# Substitutions in a nanobody designed against a mycobacterial STAS domain protein

The target is a STAS domain protein from Mycobacterium.

Target sequence: MSASENLSAVEGATLPHPCNAVDCAGARLFAHARSLATVVRVDGAIDAANANLVALAVRRISQIPSPLILDLSPLEFLGIAGFRELLVIHDEHRQAQLPCGVVVGSALRRLLEIFADHGLIIVDSVPEALRLIEEGMCERRESLSALAGKSDSRPSSASSAGTGG

Starting nanobody sequence, numbered sequentially like the target: QVQLQESGGGLVQAGGSLRLSCAASGSISSIYAMGWYRQAPGKEREFVAAITTGGITNYADSVKGRFTISRDNAKNTVYLQMNSLKPEDTAVYYCAVRKFWDPNFNYWGQGTQVTVSS

Backbone model:
């Protein structure tokens, strides 16, 4: 059987298969579109040589505005350059009012011990992240409805000294 | 929407221990992390410790080995066991929670005073 015949017979179940991984020079990305989020699993290693390539690939996968779940549990190595890219991607989603959850593996956990106030949304698993996204969408819809009935407040230091809640 | 009830602060001699607790109620279903910050007079509020729903912890360097954070998911309550307290630990300790969709906004408690006498 030729490879072309196998591709023509492919059902949707093989599209997220390892054969369709995005290769990033030492790391591989496996993307799955879910109803509530895009899930990207990353294995291999992210170092200074490929961090930018991985970040570009993640951004291409998440171009359609939806929540992002980065499953880094199988990642074997994450250097500082990769960690910085992760923080940037997280901040980009935050500014777009979209969550970016991260499933932690051993490589990221080591860095989190060094960077205590990292700001990332750390979750145990992809199913947990999906549940948190769903719950947060309900709570956010209620919050945005209440906010739309009021003028914005803001003043910087006064509101931070006041008590957000 | 989130209510945080803090307790356990007080006055203690150097080398002593205190246990803080903070119970969350209200709109709590999307909370992914709970933790503690502290603020001494004239200083900025600083991170102390945090714990995720799954039990992943992190600590400020100044408290590692002396403080232990834990949580009871059924009660949505976080605890901070503070051992080997030093005068420099004197501060108002604030419970904080983060929700998944609002990850950069802490929801704050009213704070509890911890005073460590030398």
């Amino acid at each position: 059987m030729s490879a072309s015949e196998n591709l023509s017979a492919v059902e949707g179940a093989t599209l997220p298969h390892p054969c369709n991984a995005v290769d990033c020079a030492g790391a591989r990305l496996f993307a799955h579109a879910r109803s509530l989020a895009t899930v990207v699993r990353v294995d291999g290693a992210i170092d200074a040589a490929n961090a930018n390539l991985v970040a570009l690939a993640v951004r291409r996968i998440s171009q359609i505005p939806s929540p992002l779940i980065l499953d880094l549990s199988p990642l074997e190595f994450l250097g500082i350059a990769g960690f910085r890219e992760l923080l940037v991607i997280h901040d980009e989603h935050r500014q777009a009012q979209l969550p970016c959850g991260v499933v932690v593996g051993s490589a990221l956990r080591r860095l989190l011990e060094i960077f205590a106030d990292h700001g990332l949304i750390i979750v145990d698993s992809v199913p947990e992240a999906l549940r948190l996204i769903e719950e947060g969408m309900c709570e956010r819809r209620e919050s945005l409805s209440a906010l739309a009935g009021k003028s914005d407040s803001r003043p910087s230091s006064a509101s931070s000294a006041g008590t957000g809640g | 929407q989130v209510q945080l009830q803090e307790s356990g602060g007080g006055l203690v001699q150097a080398g002593g221990s205190l246990r803080l607790s903070c119970a969350a109620s209200g709109s709590i279903s999307s909370i992914y992390a709970m933790g503690w910050y502290r603020q001494a007079p004239g200083k900025e509020r600083e991170f102390v410790a945090a714990i995720t729903t799954g039990g992943i912890t992190n600590y400020a360097d100044s408290v590692k080995g002396r403080f232990t954070i834990s949580r009871d998911n059924a009660k949505n309550t976080v605890y901070l066991q503070m051992n080997s307290l030093k005068p420099e630990d004197t501060a108002v300790y604030y419970c904080a929670v983060r929700k998944f969709w609002d990850p950069n906004f802490n929801y704050w408690g009213q704070g509890t005073q911890v005073t460590v006498s030398s």

All structures and outcomes here are computed predictions, and none has been confirmed by experiment.

## Trial 1: P103F

Binder P103, in CDR3, rests against target I121. The predicted verdict on P103F is neutral, so the parent sequence, the best design so far, stays unchanged. The ring keeps that contact and reaches target R94, Q97, L98 and P99, but binder F100 loses target G101 and V123. The gains and losses may cancel.

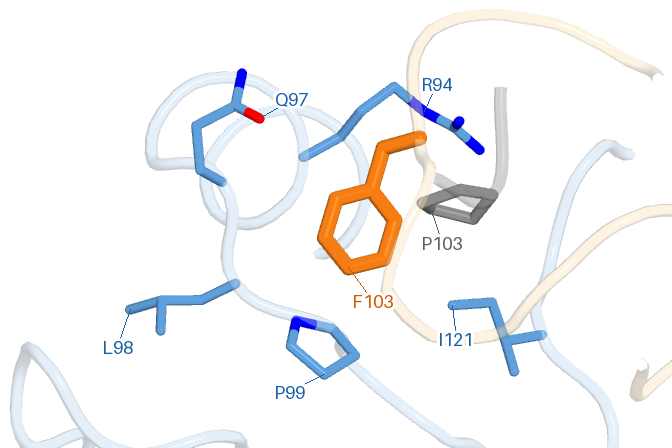
P103F near target R94, Q97, L98, P99 and I121, with the old binder laid onto the new pose (old side chain gray, new orange, target blue). Each close-up shows one of several predicted models, with close polar atoms joined by dashes; the text follows the consensus of the predictions, so the two can differ.

## Trial 2: G54S

The backbone of CDR2 residue G54 hydrogen-bonds to target D124. Relative to the parent sequence, G54S weakens the predicted interaction. Serine touches D124 without that bond, although binder R98 gains a salt bridge to target D117. Glycine may allow a backbone shape that serine disfavors.

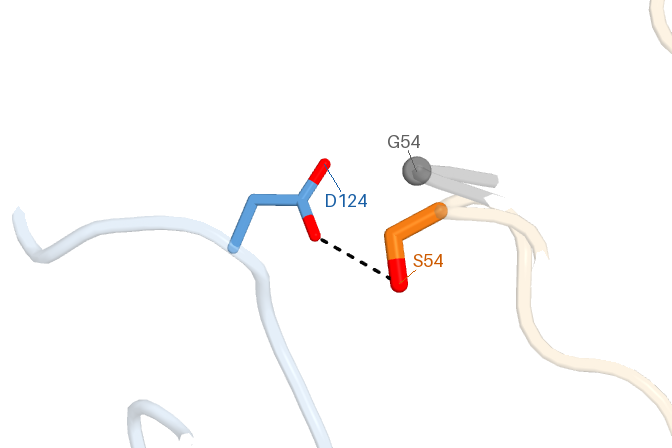
G54S beside target D124.

## Trial 3: F100R

F100, in CDR3, lies on target P99, G101, I121, V123, L132 and I133. Following F100R, predicted binding is severely impaired. No reliable pose emerges, probably because this nonpolar patch cannot compensate a buried charge.

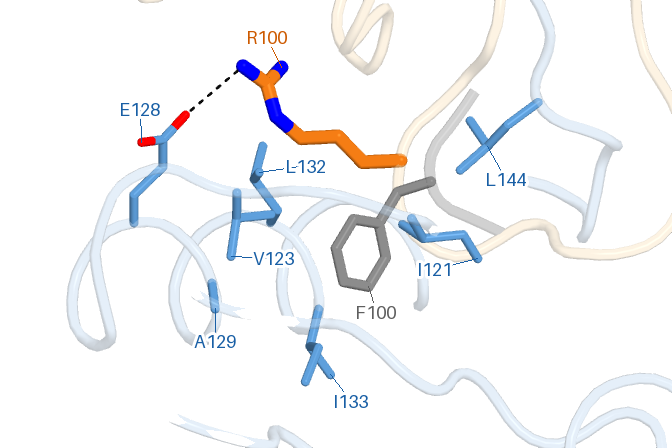
F100R with target I121, V123, L132 and I133.

## Trial 4: Y32F

Y32, in CDR1, contacts target I121. The Y32F variant's predicted affinity decreases. The ring retains I121 and adds target L132, so the contacts do not explain the loss. The missing hydroxyl may suit a partly exposed site.

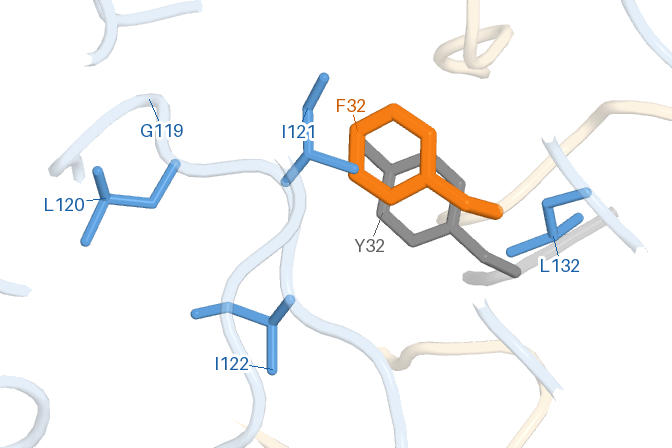
Y32F near target I121 and L132.

## Trial 5: N104L

N104, in CDR3, lies against target R94. The computed consequence of N104L is that binding worsens. Leucine still touches R94, but a polar amide may be a better neighbor for that charged side chain.

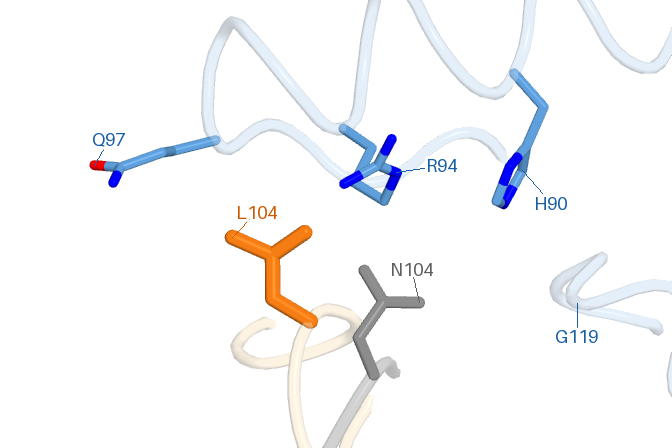
N104L with target H90, R94 and Q97.

## Trial 6: N104I

N104I puts a β-branched side chain in place of the same asparagine beside target R94. With this substitution, the complex is expected to form far less readily. The binder cannot be placed reliably. Branching near the backbone may add loop strain to the loss of polarity.

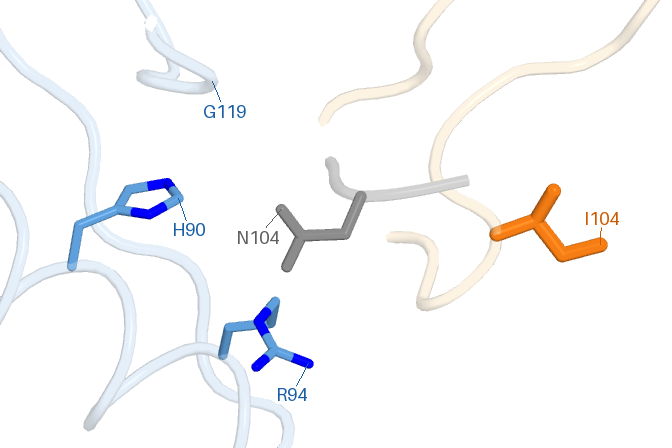
N104I laid onto the earlier design's pose, near target H90, R94 and G119.

## Trial 7: S29I

S29, in CDR1, touches target E135 and makes a backbone hydrogen bond to target E139. The predicted verdict on S29I is a large loss. Its pose is too uncertain to assign contacts, but a bulky hydrocarbon plausibly fits poorly against this acidic helix face.

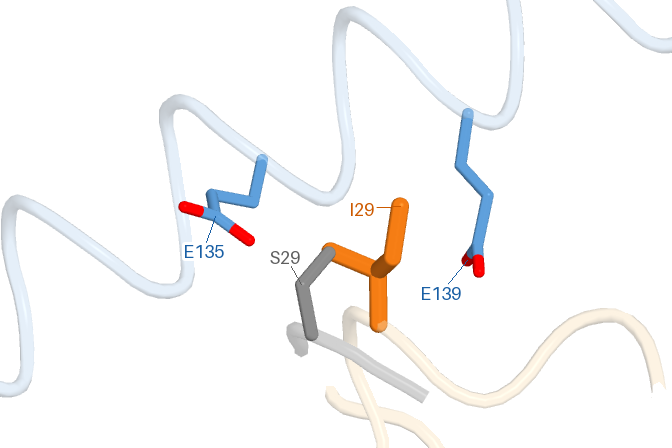
S29I beside target E135 and E139.

## Trial 8: F100E

F100E replaces the CDR3 ring on the patch around target I121, L132 and I133 with an acidic side chain. Compared with the parent sequence, the modelled interaction is far weaker. There is no dependable pose. Both charges fare badly here, suggesting that the patch needs a nonpolar partner.

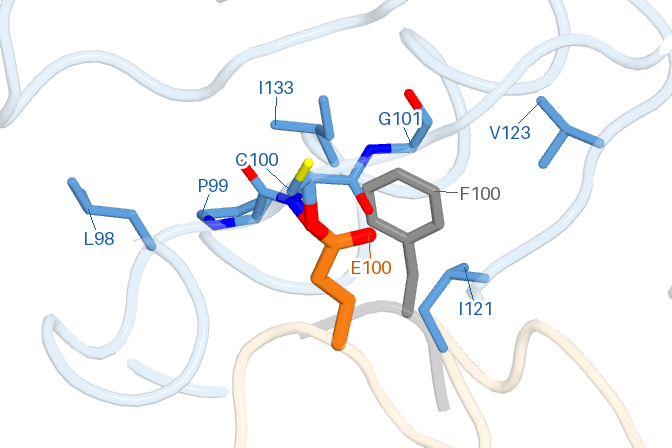
F100E with target P99, I121, V123 and I133.

## Trial 9: F100V

F100V exchanges the same ring, which spans the patch from target P99 to I133, for a small nonpolar side chain. Following this substitution, the complex shows improved predicted binding, and F100V enters the parent sequence.

Valine touches only target L132. Binder P103 gains target R94, while binder G54 loses its bond to target D124. The reduced contact does not explain the gain, though valine may keep the site hydrophobic while letting CDR3 settle more comfortably.

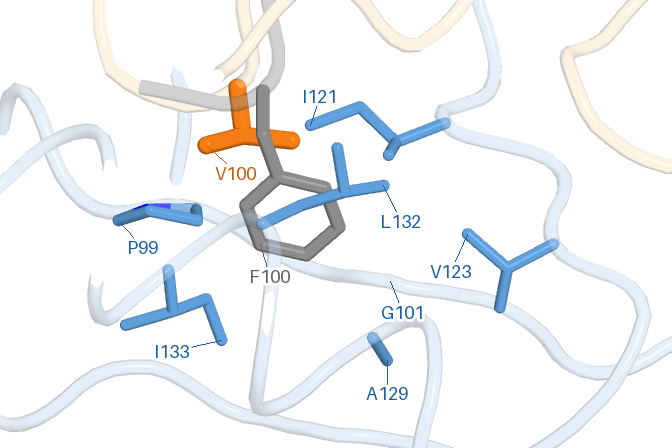
F100V with target P99, I121, L132 and I133.

## Trial 10: Y32M

Binder Y32 still leans on target I121. The Y32M variant's computed affinity falls sharply. No trustworthy pose results, perhaps because flexible methionine supplies neither the rigid ring nor the hydroxyl of tyrosine.

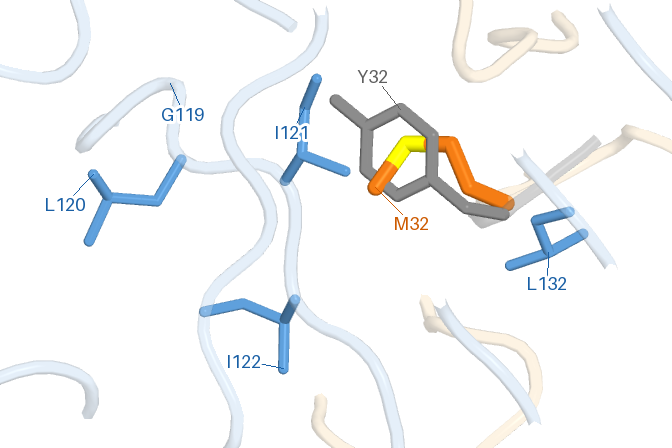
Y32M near target I121 and L132.

## Trial 11: P103F

With V100 in place, binder P103 touches target R94. The predicted consequence of P103F is that binding improves, and it joins F100V in the parent sequence.

The ring covers target R94, Q97, L98 and P99, whose hydrocarbon portions can support an aromatic face. Binder V100 gains target P99 and I121, and binder N58 bonds to target H118, although binder I56 loses target I122. Only F100V distinguishes this trial from trial 1, so the benefit depends on position 100. Two phenylalanines may compete for surface that valine and phenylalanine can share.

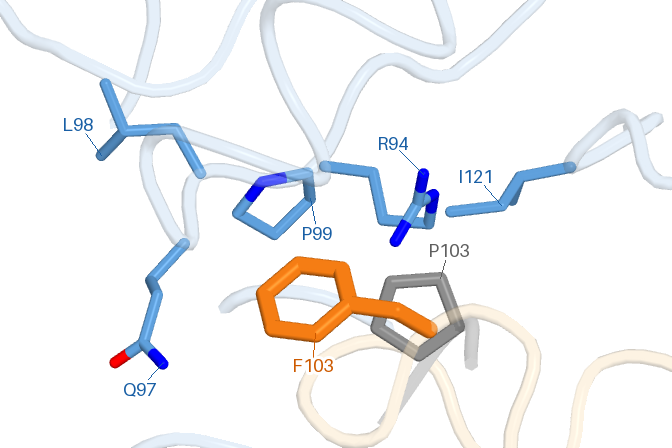
P103F with target R94, Q97, L98, P99 and I121.

## Trial 12: Y32L

Y32L swaps the CDR1 ring on target I121 for a branched aliphatic chain. Relative to the parent sequence, the predicted interaction is weaker.

Leucine touches target I121, V123 and L132, and CDR2 gains hydrogen bonds to target D124. However, binder S29 loses target E135 and E139, and binder T53 loses its bond to target E128. Tyrosine may position the loops in a way that none of the tested replacements reproduces.

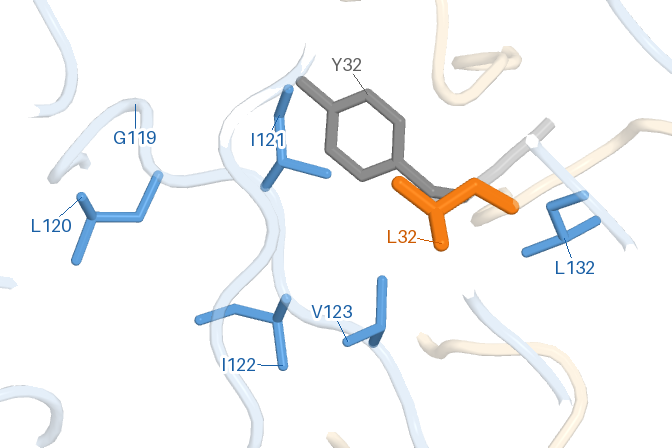
Y32L near target I121, V123 and L132.

## Trial 13: S30Y

S30, in CDR1, touches target E135 and hydrogen-bonds to target E139 through both backbone and side chain. If the binder carries S30Y, the complex is expected to form much less readily. Tyrosine contacts target E135, G136 and E139 and still bonds to E139, as binder S27 now does. Yet binder positions 29 and 30 lose their backbone bonds to E139, suggesting that the ring displaces the loop.

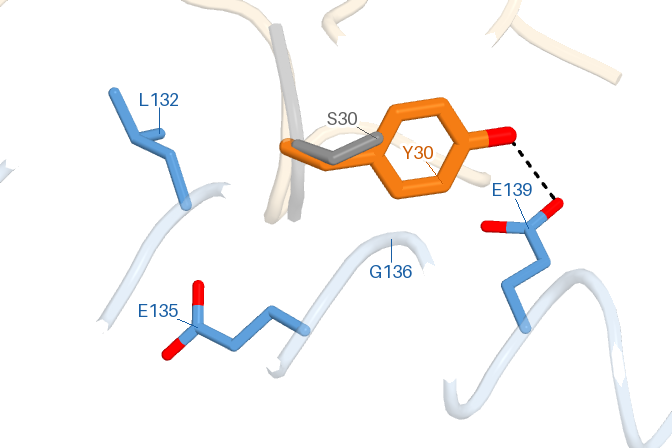
S30Y beside target E135, G136 and E139.

## Trial 14: S30M

S30M removes the same serine's hydroxyl, a partner of target E139, and lengthens the side chain. The computed verdict is a large loss. Methionine touches the same target residues as tyrosine but makes no hydrogen bond, and binder S29 again loses its backbone bond to E139. Both results suggest that a close approach requires a small residue.

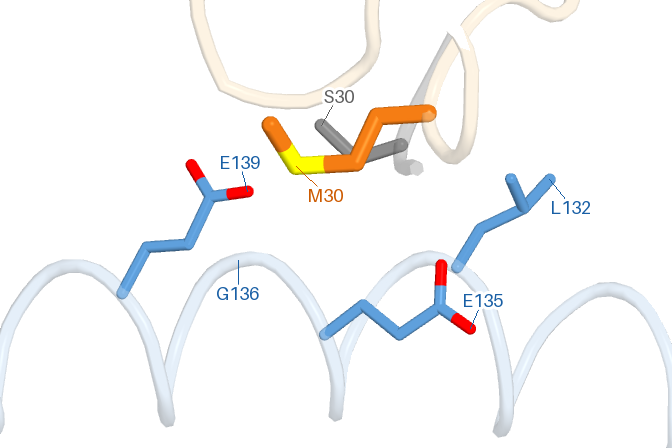
S30M beside target E135, G136 and E139.

## Trial 15: R98K

R98, in CDR3, only grazes target D117 and G119. Following R98K, predicted binding is essentially unchanged, and the parent sequence keeps arginine. Lysine makes no persistent target contact. It preserves the charge, and there was probably little contact to lose.

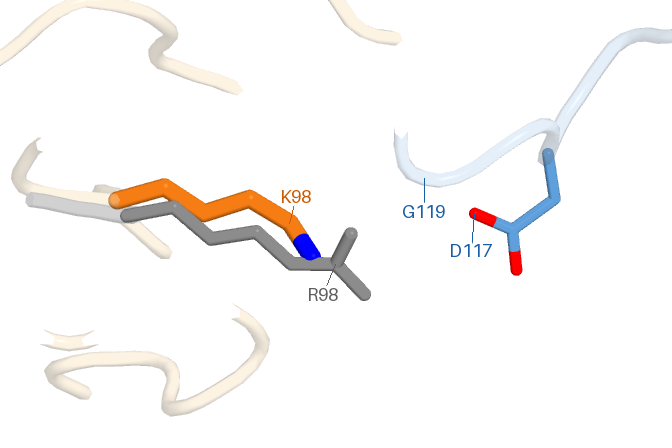
R98K near target D117 and G119.

## Trial 16: I28V

I28, in CDR1, hydrogen-bonds to target E139 through its backbone. The I28V variant's predicted affinity is maintained, and the substitution is not carried forward. Valine keeps the bond, which likely explains the tolerance for a shorter side chain.

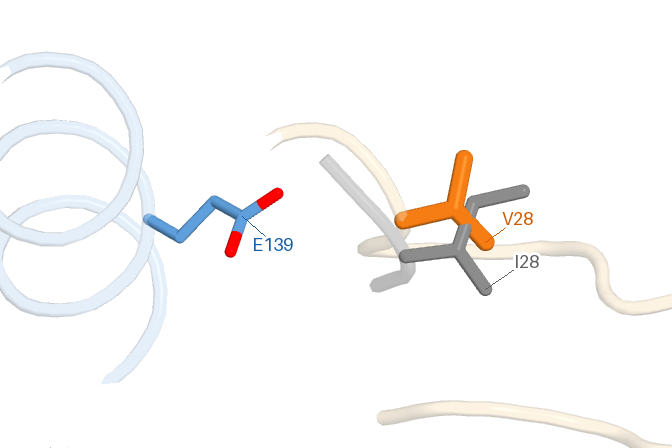
I28V beside target E139.

## Trial 17: A33R

A33, in CDR1, has no consistent contact with the target. The modelled consequence of A33R is that binding improves, and the substitution is kept. Arginine forms a salt bridge with target D117. This pairing from a previously unused position apparently outweighs the loss of binder N58's bond to target H118 and binder V100's contact with target I121.

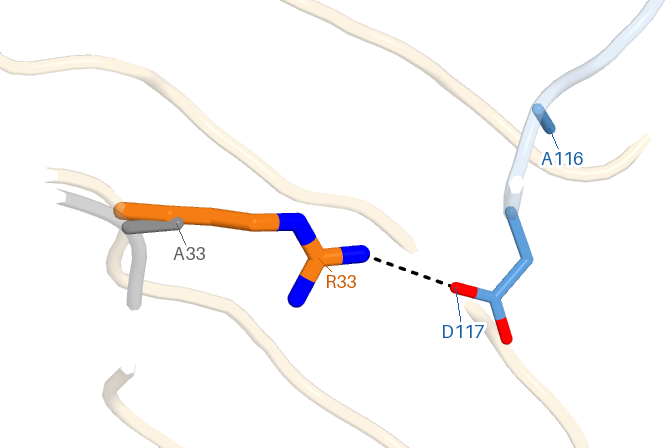
A33R near target A116 and D117.

## The final design

The best design is A33R+F100V+P103F. It is predicted to bind far better than the starting nanobody, with a confidently modelled interface.

Final sequence: QVQLQESGGGLVQAGGSLRLSCAASGSISSIYRMGWYRQAPGKEREFVAAITTGGITNYADSVKGRFTISRDNAKNTVYLQMNSLKPEDTAVYYCAVRKVWDFNFNYWGQGTQVTVSS

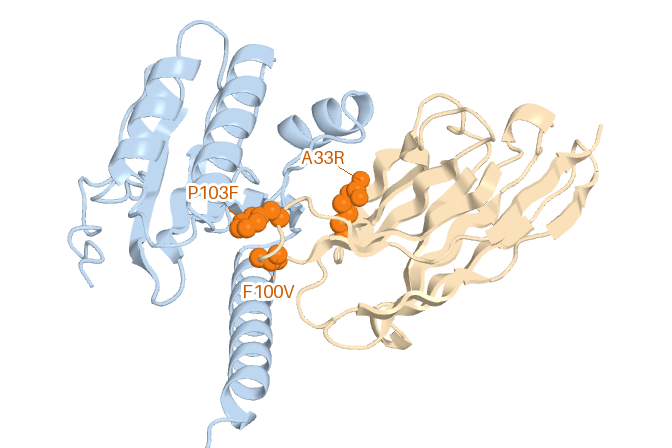
The final complex, with the target pale blue, the binder pale orange and the side chains of A33R+F100V+P103F as orange spheres.

## What this target wants from a binder

The predictions favor a nonpolar CDR3 tip with carefully distributed bulk. Binder V100 sits on target P99, L132 and I133, and F103 covers target R94 and Q97 through P99, helping only once valine is present. Binder W101, never varied, reaches target P67, P99 and the helix from I133 to R140.

They also favor complementing the target's acidic residues. Target D117 takes salt bridges from binder R33 and R98 and a hydrogen bond from framework Y37. Target E139 pairs with binder K99 and the backbone of binder residues 28 to 30, where small, polar serines are preferred at 29 and 30.

Elsewhere in the binder, the predictions favor keeping Y32, G54 and N104. The changes they most strongly disfavor are a charge at 100, bulk at 29 or 30, methionine at 32 and isoleucine at 104.